The target is a GntR family transcriptional regulator from Dactylosporangium.

Target sequence: MVVIDRDADRPLHKQLVDILRGQIDAGVLPPGSVLPSEIYLAQTHGLSKTAVRRALELLLNEGLIIKTKGKPTRVRERPQRKVVLLEPGDEVNARMPTEAERRSWGMSVGEPLLEVSRRRGTVDFFPAGTITLRAS

Starting nanobody, numbered sequentially along the chain: QVQLVESGGGLVQPGGSLRLSCAASRSLTSLVYVGWYRQAPGKERESVASHRSYGTINYADSVKGRFTISRDNAKNTVYLQMNSLKPEDTAVYYCTTVGLFGEGHSWGQGTQVTVSS

Folding the sequences together gives this model.
């Protein structure tokens, strides 16, 4: 868990974004859960309400949280990133999906497809935002 | 779930031709990968031909120049035209597509091709 570092060059509101993104990625803030209130976040991290609101606006723009009129702000429901292990001899290629592919599979605009070609001759495809590739 | 049904296999003499068909239960334009694999007795399944978006086509070296993969989007059908067949081409031929999110290959039931004099 990262804490606010007032001595860092990184603006405080962006540090809060990093903390909240980390909590979302780790599942501390699960998909669909209600975010802590702005007041709670300000008190907990020693930040102004303005800095907290700026951080939440950035998370909204990134698509990590959802704000619905009359409802509390929530973590966006999405699949967590899956670790995909690469073995010696595997190849990875990226391409942009066609519009038909993007719509059919629910991919974001601008999101590439990753093709993992296995040494045994099979292939796997992933939207790039859904996986981490790791050397084994 | 994509369902795939192969047809067009059979017995043919060396040098002959066959055309395999694969009917898909979903639109081919939404499929990121379609292809043909084959499995000879006692051997592992191997890629024969593949068709990706933007016209990218790959062939195994052993079939290059003899086999042609194509697709008819209106009929949701993938074809494998096999010419100049050799006894080494004897195998069960499988149509395949690949799903996203690590779902891997979906396979048809296969169609037998036997090349024998």
């Amino acid at each position: 868990m990262v804490v606010i570092d007032r001595d860092a060059d990184r603006p405080l509101h962006k540090q809060l974004v990093d903390i909240l993104r980390g909590q979302i990625d780790a599942g501390v803030l699960p998909p669909g859960s209600v975010l802590p209130s702005e007041i709670y976040l300000a008190q907990t991290h020693g930040l102004s309400k303005t800095a907290v609101r700026r951080a939440l606006e950035l998370l909204l723009n990134e698509g990590l949280i959802i704000k619905t009129k009359g409802k509390p702000t929530r973590v966006r429901e999405r699949p967590q990133r899956k670790v995909v292990l690469l073995e010696p001899g595997d190849e990875v290629n990226a391409r942009m999906p066609t519009e038909a592919e993007r719509r059919s599979w629910g991919m974001s605009v601008g999101e590439p497809l990753l093709e993992v070609s296995r040494r045994r001759g099979t292939v796997d495809f992933f939207p790039a935002g859904t996986i981490t590739l790791r050397a084994s | 779930q994509v369902q795939l049904v192969e047809s067009g296999g059979g017995l043919v003499q060396p040098g002959g031709s066959l055309r395999l068909s694969c009917a898909a239960s979903r639109s081919l334009t939404s499929l990121v990968y379609v292809g043909w694999y084959r499995q000879a007795p006692g051997k592992e399944r191997e890629s024969v031909a593949s068709h990706r978006s933007y016209g990218t086509i790959n062939y195994a070296d052993s079939v290059k120049g003899r086999f042609t993969i194509s697709r008819d989007n209106a009929k949701n059908t993938v074809y494998l035209q096999m010419n100049s067949l050799k006894p080494e081409d004897t195998a069960v031929y499988y149509c395949t597509t690949v799903g996203l999110f690590g779902e891997g290959h979906s396979w048809g039931q296969g169609t037998q091709v036997t090349v024998s004099s």

All structures here, and all verdicts on binding, are computed rather than measured.

Do the binder substitutions V98L, G104R and H105N, all in CDR3, together strengthen or weaken the complex?

Result: They are predicted to weaken it. Neither the starting design nor this mutant settles reliably on the target, so contacts cannot explain the difference.

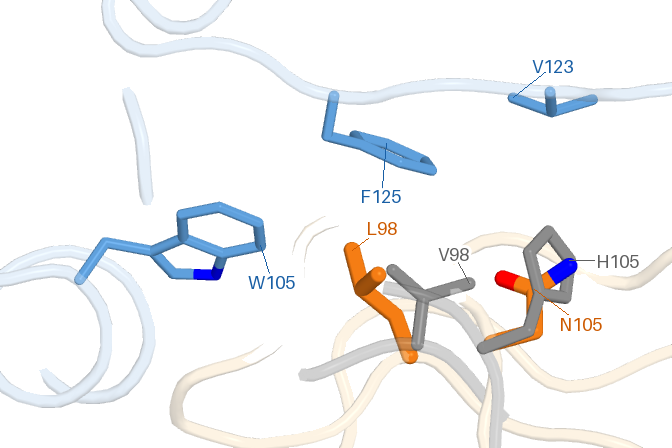
V98L and H105N near target W105, V123 and F125, with the old binder overlaid on the new pose, old side chains gray, new ones orange and target residues blue. In every panel, a dashed line is a polar contact in that particular model; only those that persist from model to model count as bonds in the text.

Does Y33W, in CDR1 of the starting design, make a better, worse or equivalent binder?

Result: A worse binder, by prediction. Tryptophan keeps the position aromatic and adds bulk, but the binding pose remains uncertain, as does the cause of the decline.

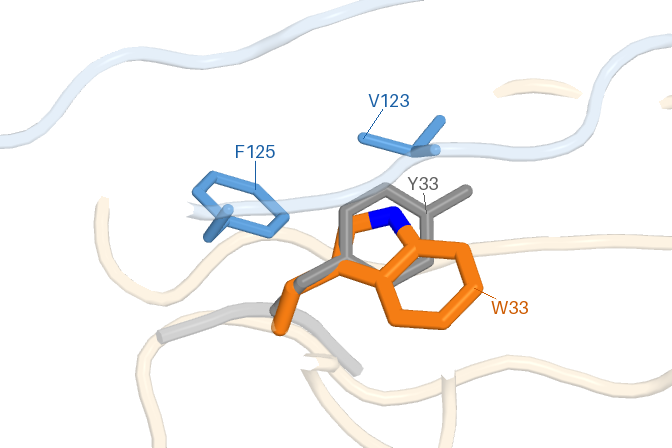
Y33W with target V123 and F125.

Is F101G, in CDR3 of the starting design, a gain-of-affinity substitution?

Result: No, predicted affinity is about unchanged, and the mutant is not kept. With no dependable pose either way, this says little about what the aromatic ring would do in an established interface.

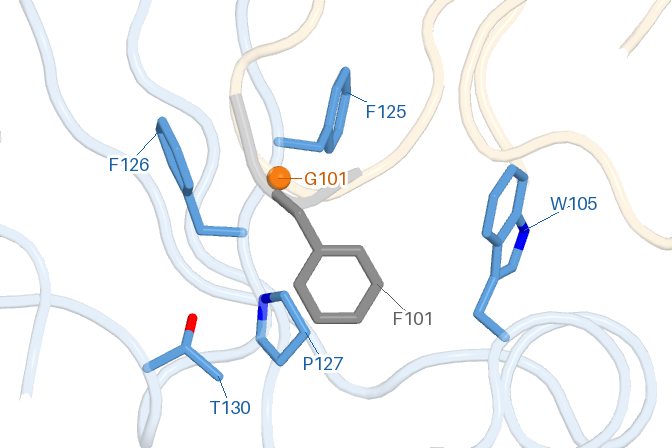
F101G with target W105, F125, F126, P127 and T130.

How would binding shift if the starting design took on V32F in CDR1?

Result: It is predicted to weaken. Trading a small branched side chain for a large ring leaves the binder's placement unresolved, with no contacts to interpret.

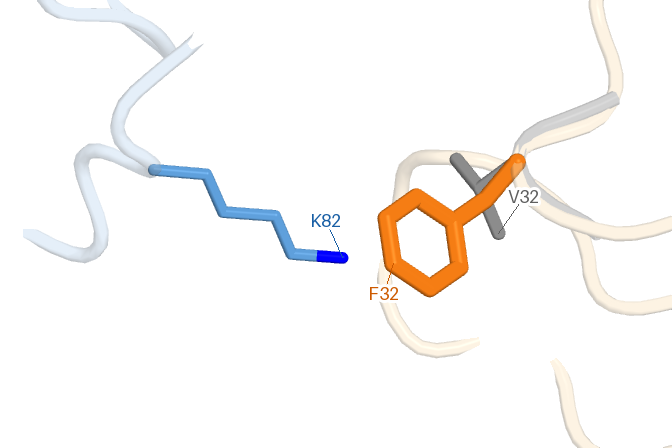
V32F with target K82, the old binder overlaid on the new pose.

Does V32P, at the same position, hurt or help binding?

Result: It helps greatly in the prediction, and this mutant becomes the best design so far. A well-defined pose appears, with binder P32 resting against target F125. In CDR3, the backbones of binder F101 and G102 hydrogen-bond to the backbone of target F125, and that of G104 bonds to target D124. Proline offers a compact nonpolar ring and restricts the backbone, so it may hold CDR1 in a shape that suits this aromatic surface.

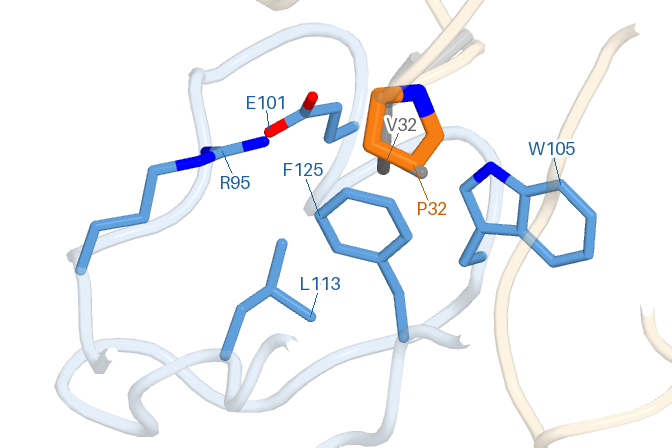
V32P with target R95, E101, W105, L113 and F125.

If P32M and V34M in CDR1 and G102S in CDR3 went into the best design so far, would the complex be more or less stable?

Result: Far less stable, as modelled, and the defined pose is lost. Binder P32 lay against target F125 and G102 bonded to its backbone, whereas V34 had no consistent contact. Disturbing the first two is a plausible cause, but the three substitutions cannot be separated.

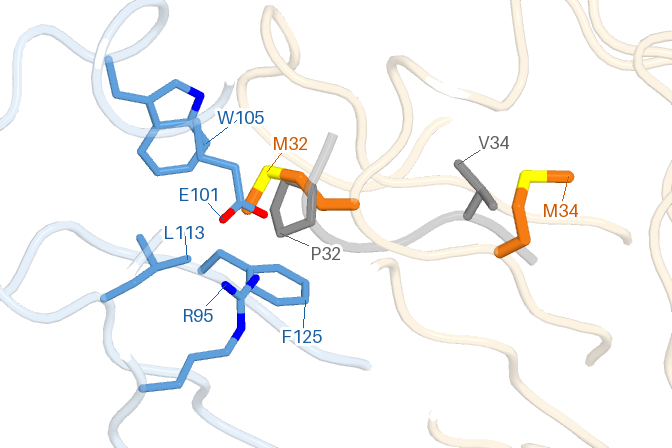
P32M and V34M with target R95, E101, W105, L113 and F125.

Does G102V alone strengthen or weaken the complex?

Result: It is predicted to weaken it. Binder positions 101 and 102 both lose their backbone hydrogen bonds to target F125, and the valine only grazes target D124 and F126. Binder E103 gains a salt bridge with target R118 but also presses against the like-charged target D124. The loop may need glycine's backbone freedom here.

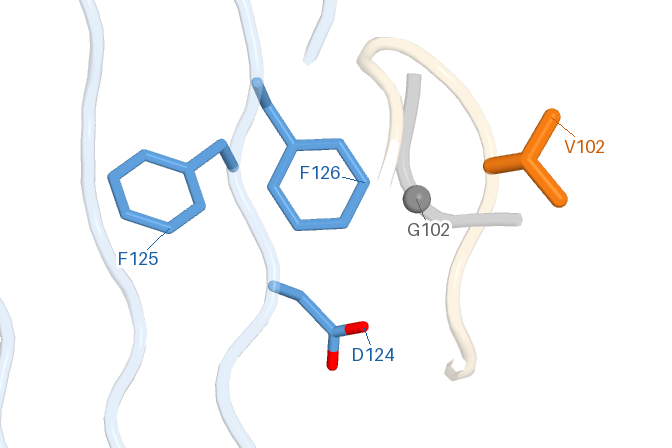
G102V with target D124, F125 and F126.

Does P32I give a better, worse or equivalent binder?

Result: A far worse binder, by prediction. Proline's contact with target F125 gives way to an uncertain pose. Valine, phenylalanine and isoleucine are all nonpolar, yet none yields a reliable complex, which suggests that compactness or backbone shape matters more here than hydrophobicity.

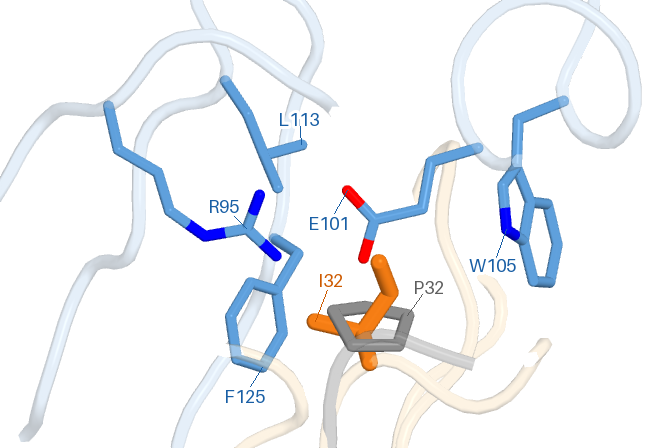
P32I with target R95, E101, W105, L113 and F125.

Is G104D, in CDR3, a gain-of-affinity substitution?

Result: No, predicted affinity falls sharply and the pose becomes unreliable. The backbone of binder G104 was hydrogen-bonded to target D124. A second aspartate could repel that residue, or any side chain could upset the loop's shape. The arginine tried here earlier came with other substitutions and cannot decide the matter.

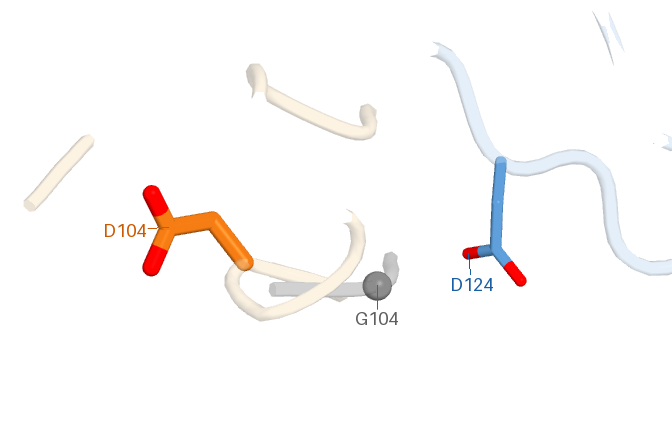
G104D with target D124.

How would binding shift if the binder took on F101I?

Result: It is predicted to stay about level, so F101 remains. The phenylalanine lay against target W105 and P127 and bonded to the backbone of target F125, while isoleucine merely brushes F125. Binder G102 also loses its backbone bond, and L100 leaves target M107. New contacts of binder V98 with target D124 and binder L100 with target F126 may compensate.

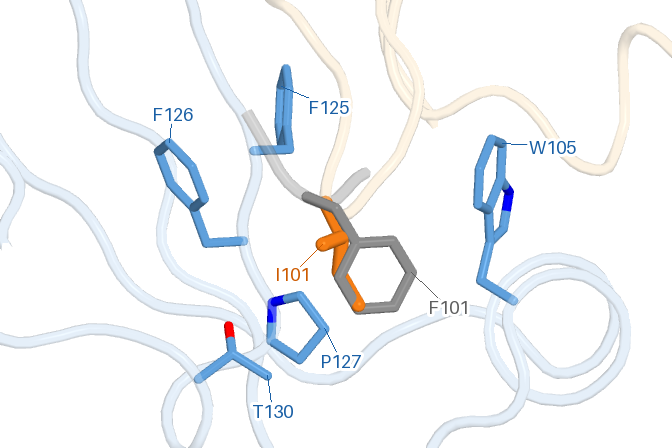
F101I with target W105, F125, F126, P127 and T130.

Do S30Y in CDR1 and F101I and G104R in CDR3 together hurt or help?

Result: They hurt predicted binding badly. No dependable pose remains to support the backbone hydrogen bonds from binder S30 to target W105 and from binder G104 to target D124. Since F101I was tolerated alone, suspicion falls on the other two, or on the combination.

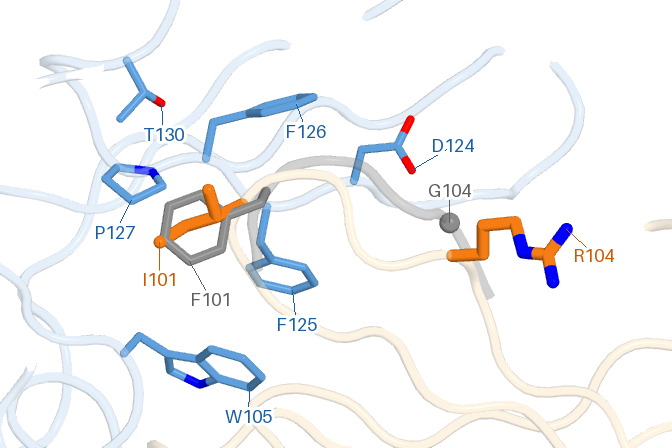
F101I and G104R with target W105, D124, F125, F126, P127 and T130.

If T29K went into CDR1, would the complex be more or less stable?

Result: About equally stable, as modelled, and it is not adopted. Both residues only skim target T98, A100 and E101, so the new positive charge forms no salt bridge with that glutamate. Binder E103 gains contact with target W105, to no evident benefit.

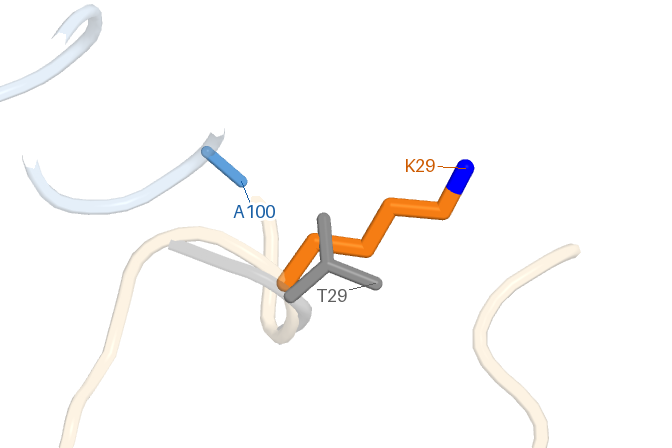
T29K with target A100.

Does F101G strengthen or weaken the complex now that the binder carries P32?

Result: It is predicted to strengthen it, making this the best design so far. Glycine gives up the ring's packing against target W105 and P127, only grazing W105, and the backbone bonds from binder 101 and 102 to target F125 disappear. Binder V98 shifts from target V123 to D124, L100 shifts from target M107 to F126, and binder H105 meets target V123.

Isoleucine caused similar shifts without a gain, so contacts explain this only partly. Glycine may let CDR3 settle more comfortably. It made no difference in the starting design, showing that a substitution's value can depend on the rest of the binder.

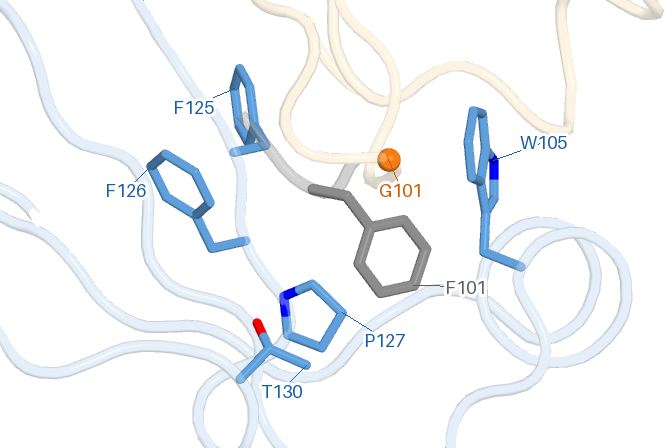
F101G with target W105, F125, F126, P127 and T130.

Does adding L31V in CDR1 give a better, worse or equivalent binder?

Result: Equivalent, by prediction, so L31 stays. Leucine lightly touches target E101 and W105, and valine reaches only E101. Binder R26 loses its hydrogen bonds to target S104 and its packing against W105. In what looks like an even trade, binder S30 picks up target S104 and A100, and V98 regains target V123.

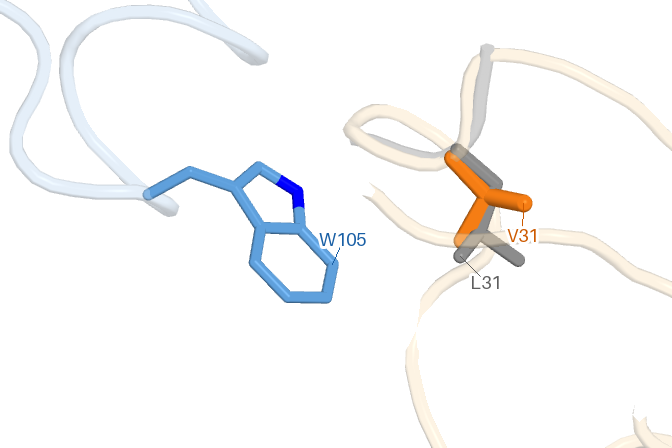
L31V with target W105.

Is G102V a gain-of-affinity substitution when its neighbor is G101?

Result: No, it reduces predicted affinity. Glycine grazes target F125 and F126, and valine grazes D124 and F125. Binder L100 loses target P127 and H105 loses target V123. Gains by binder Y37, V98 and G101, at target T122, V123 and K82 respectively, do not make up for the change. This time position 102 had no hydrogen bond to lose, which points to loop shape as the common problem.

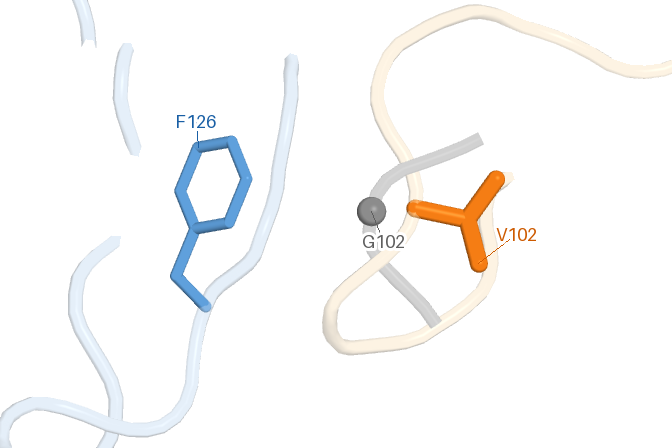
G102V with target F126.

How would binding shift with L31F in CDR1, Y54D in CDR2 and G99P in CDR3?

Result: It is predicted to strengthen, and all three are carried forward. Binder Y54 lay against target R95 and T98. Aspartate keeps the R95 contact and adds a salt bridge to its positive charge. Binder F31 and P99 only brush target W105 and F125, respectively.

Elsewhere, binder P32 gains target W105, V98 regains target V123 and G101 bonds to the backbone of target F125, while R26 loses target S104 and W105. The salt bridge is an appealing explanation, and proline may stiffen CDR3, but no substitution was tested alone.

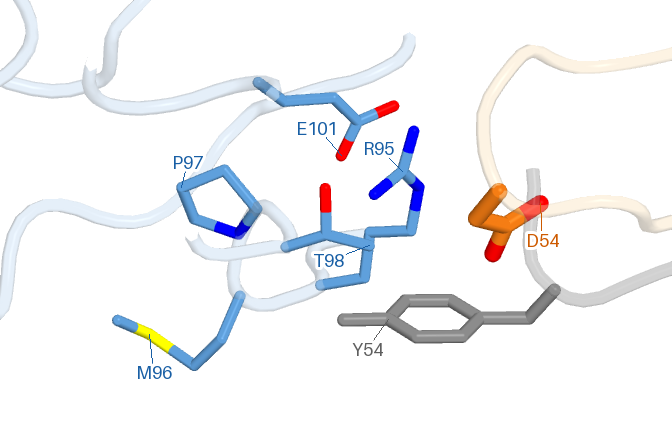
Y54D with target R95, M96, P97, T98 and E101.

Do P32A in CDR1, R52K in CDR2 and G101M in CDR3 together hurt or help?

Result: They hurt predicted binding greatly and are discarded, although most contacts survive. Binder A32 still meets target W105 and F125, and K52 keeps the salt bridge with target E115. Binder M101 retains the backbone bond to target F125 and adds packing against P127 and T130, but loses the bond to target K82. Binder G102 gains a backbone bond to F125, while S53 loses its hydrogen bond to target R95 and packs against target E101.

These exchanges hardly explain so large a drop. Changed loop preferences at 32 and 101 might, though R52K cannot be excluded.

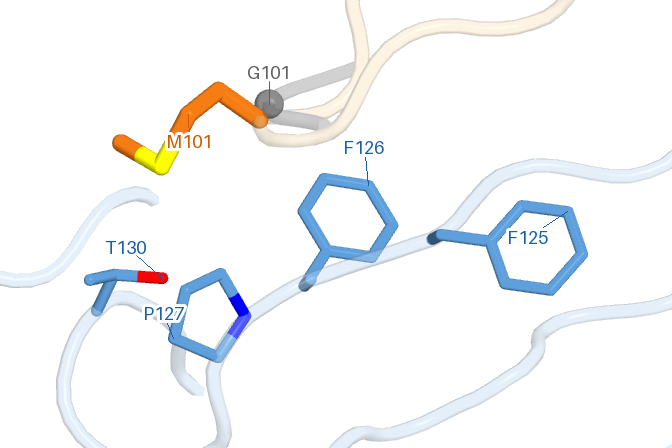
G101M with target F125, F126, P127 and T130.

The best design overall carries L31F, V32P, Y54D, G99P and F101G. It has a confidently modelled interface and is predicted to bind far better than the start.

Final sequence: QVQLVESGGGLVQPGGSLRLSCAASRSLTSFPYVGWYRQAPGKERESVASHRSDGTINYADSVKGRFTISRDNAKNTVYLQMNSLKPEDTAVYYCTTVPLGGEGHSWGQGTQVTVSS

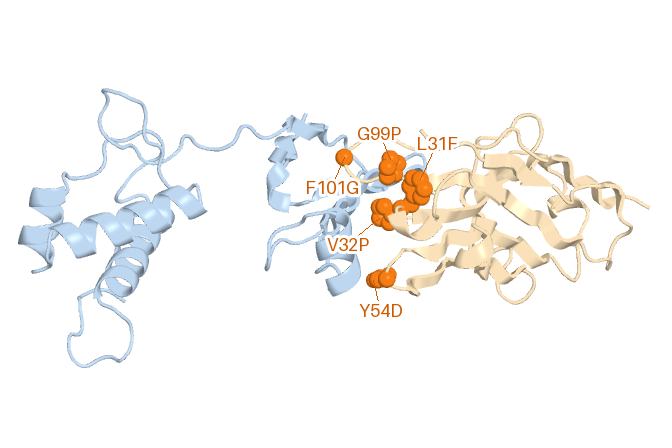
The whole final complex, with the target pale blue, the binder pale orange and side chains that differ from the start as orange spheres.

The predictions favor a binder that covers target F125, its strand neighbors V123 and P127, and the helix residue W105 with nonpolar side chains. Binder P32, Y33, V98 and L100 do this, and proline at 32 has the strongest individual support.

In CDR3, they favor glycine at 101, 102 and 104. The backbone of binder G101 bonds to target K82 and F125, and that of G104 to target D124. Binder H105 adds packing against target T122 and a hydrogen bond to the backbone of V123.

Around this core, the modelled interface pairs opposite charges: binder D54 with target R95, R52 with target E115, and framework E44 with target R120. Binder S53 hydrogen-bonds to target R95 and E101, and framework Y37 to the backbone of target G121. None of these polar contacts was tested in isolation.

The predictions argue against bulky or branched residues at binder 32, valine at 102 and aspartate at 104, and show no gain from lysine at 29 or valine at 31. Overall, they favor compact loops that fit the target's strand over larger side chains that merely add contacts.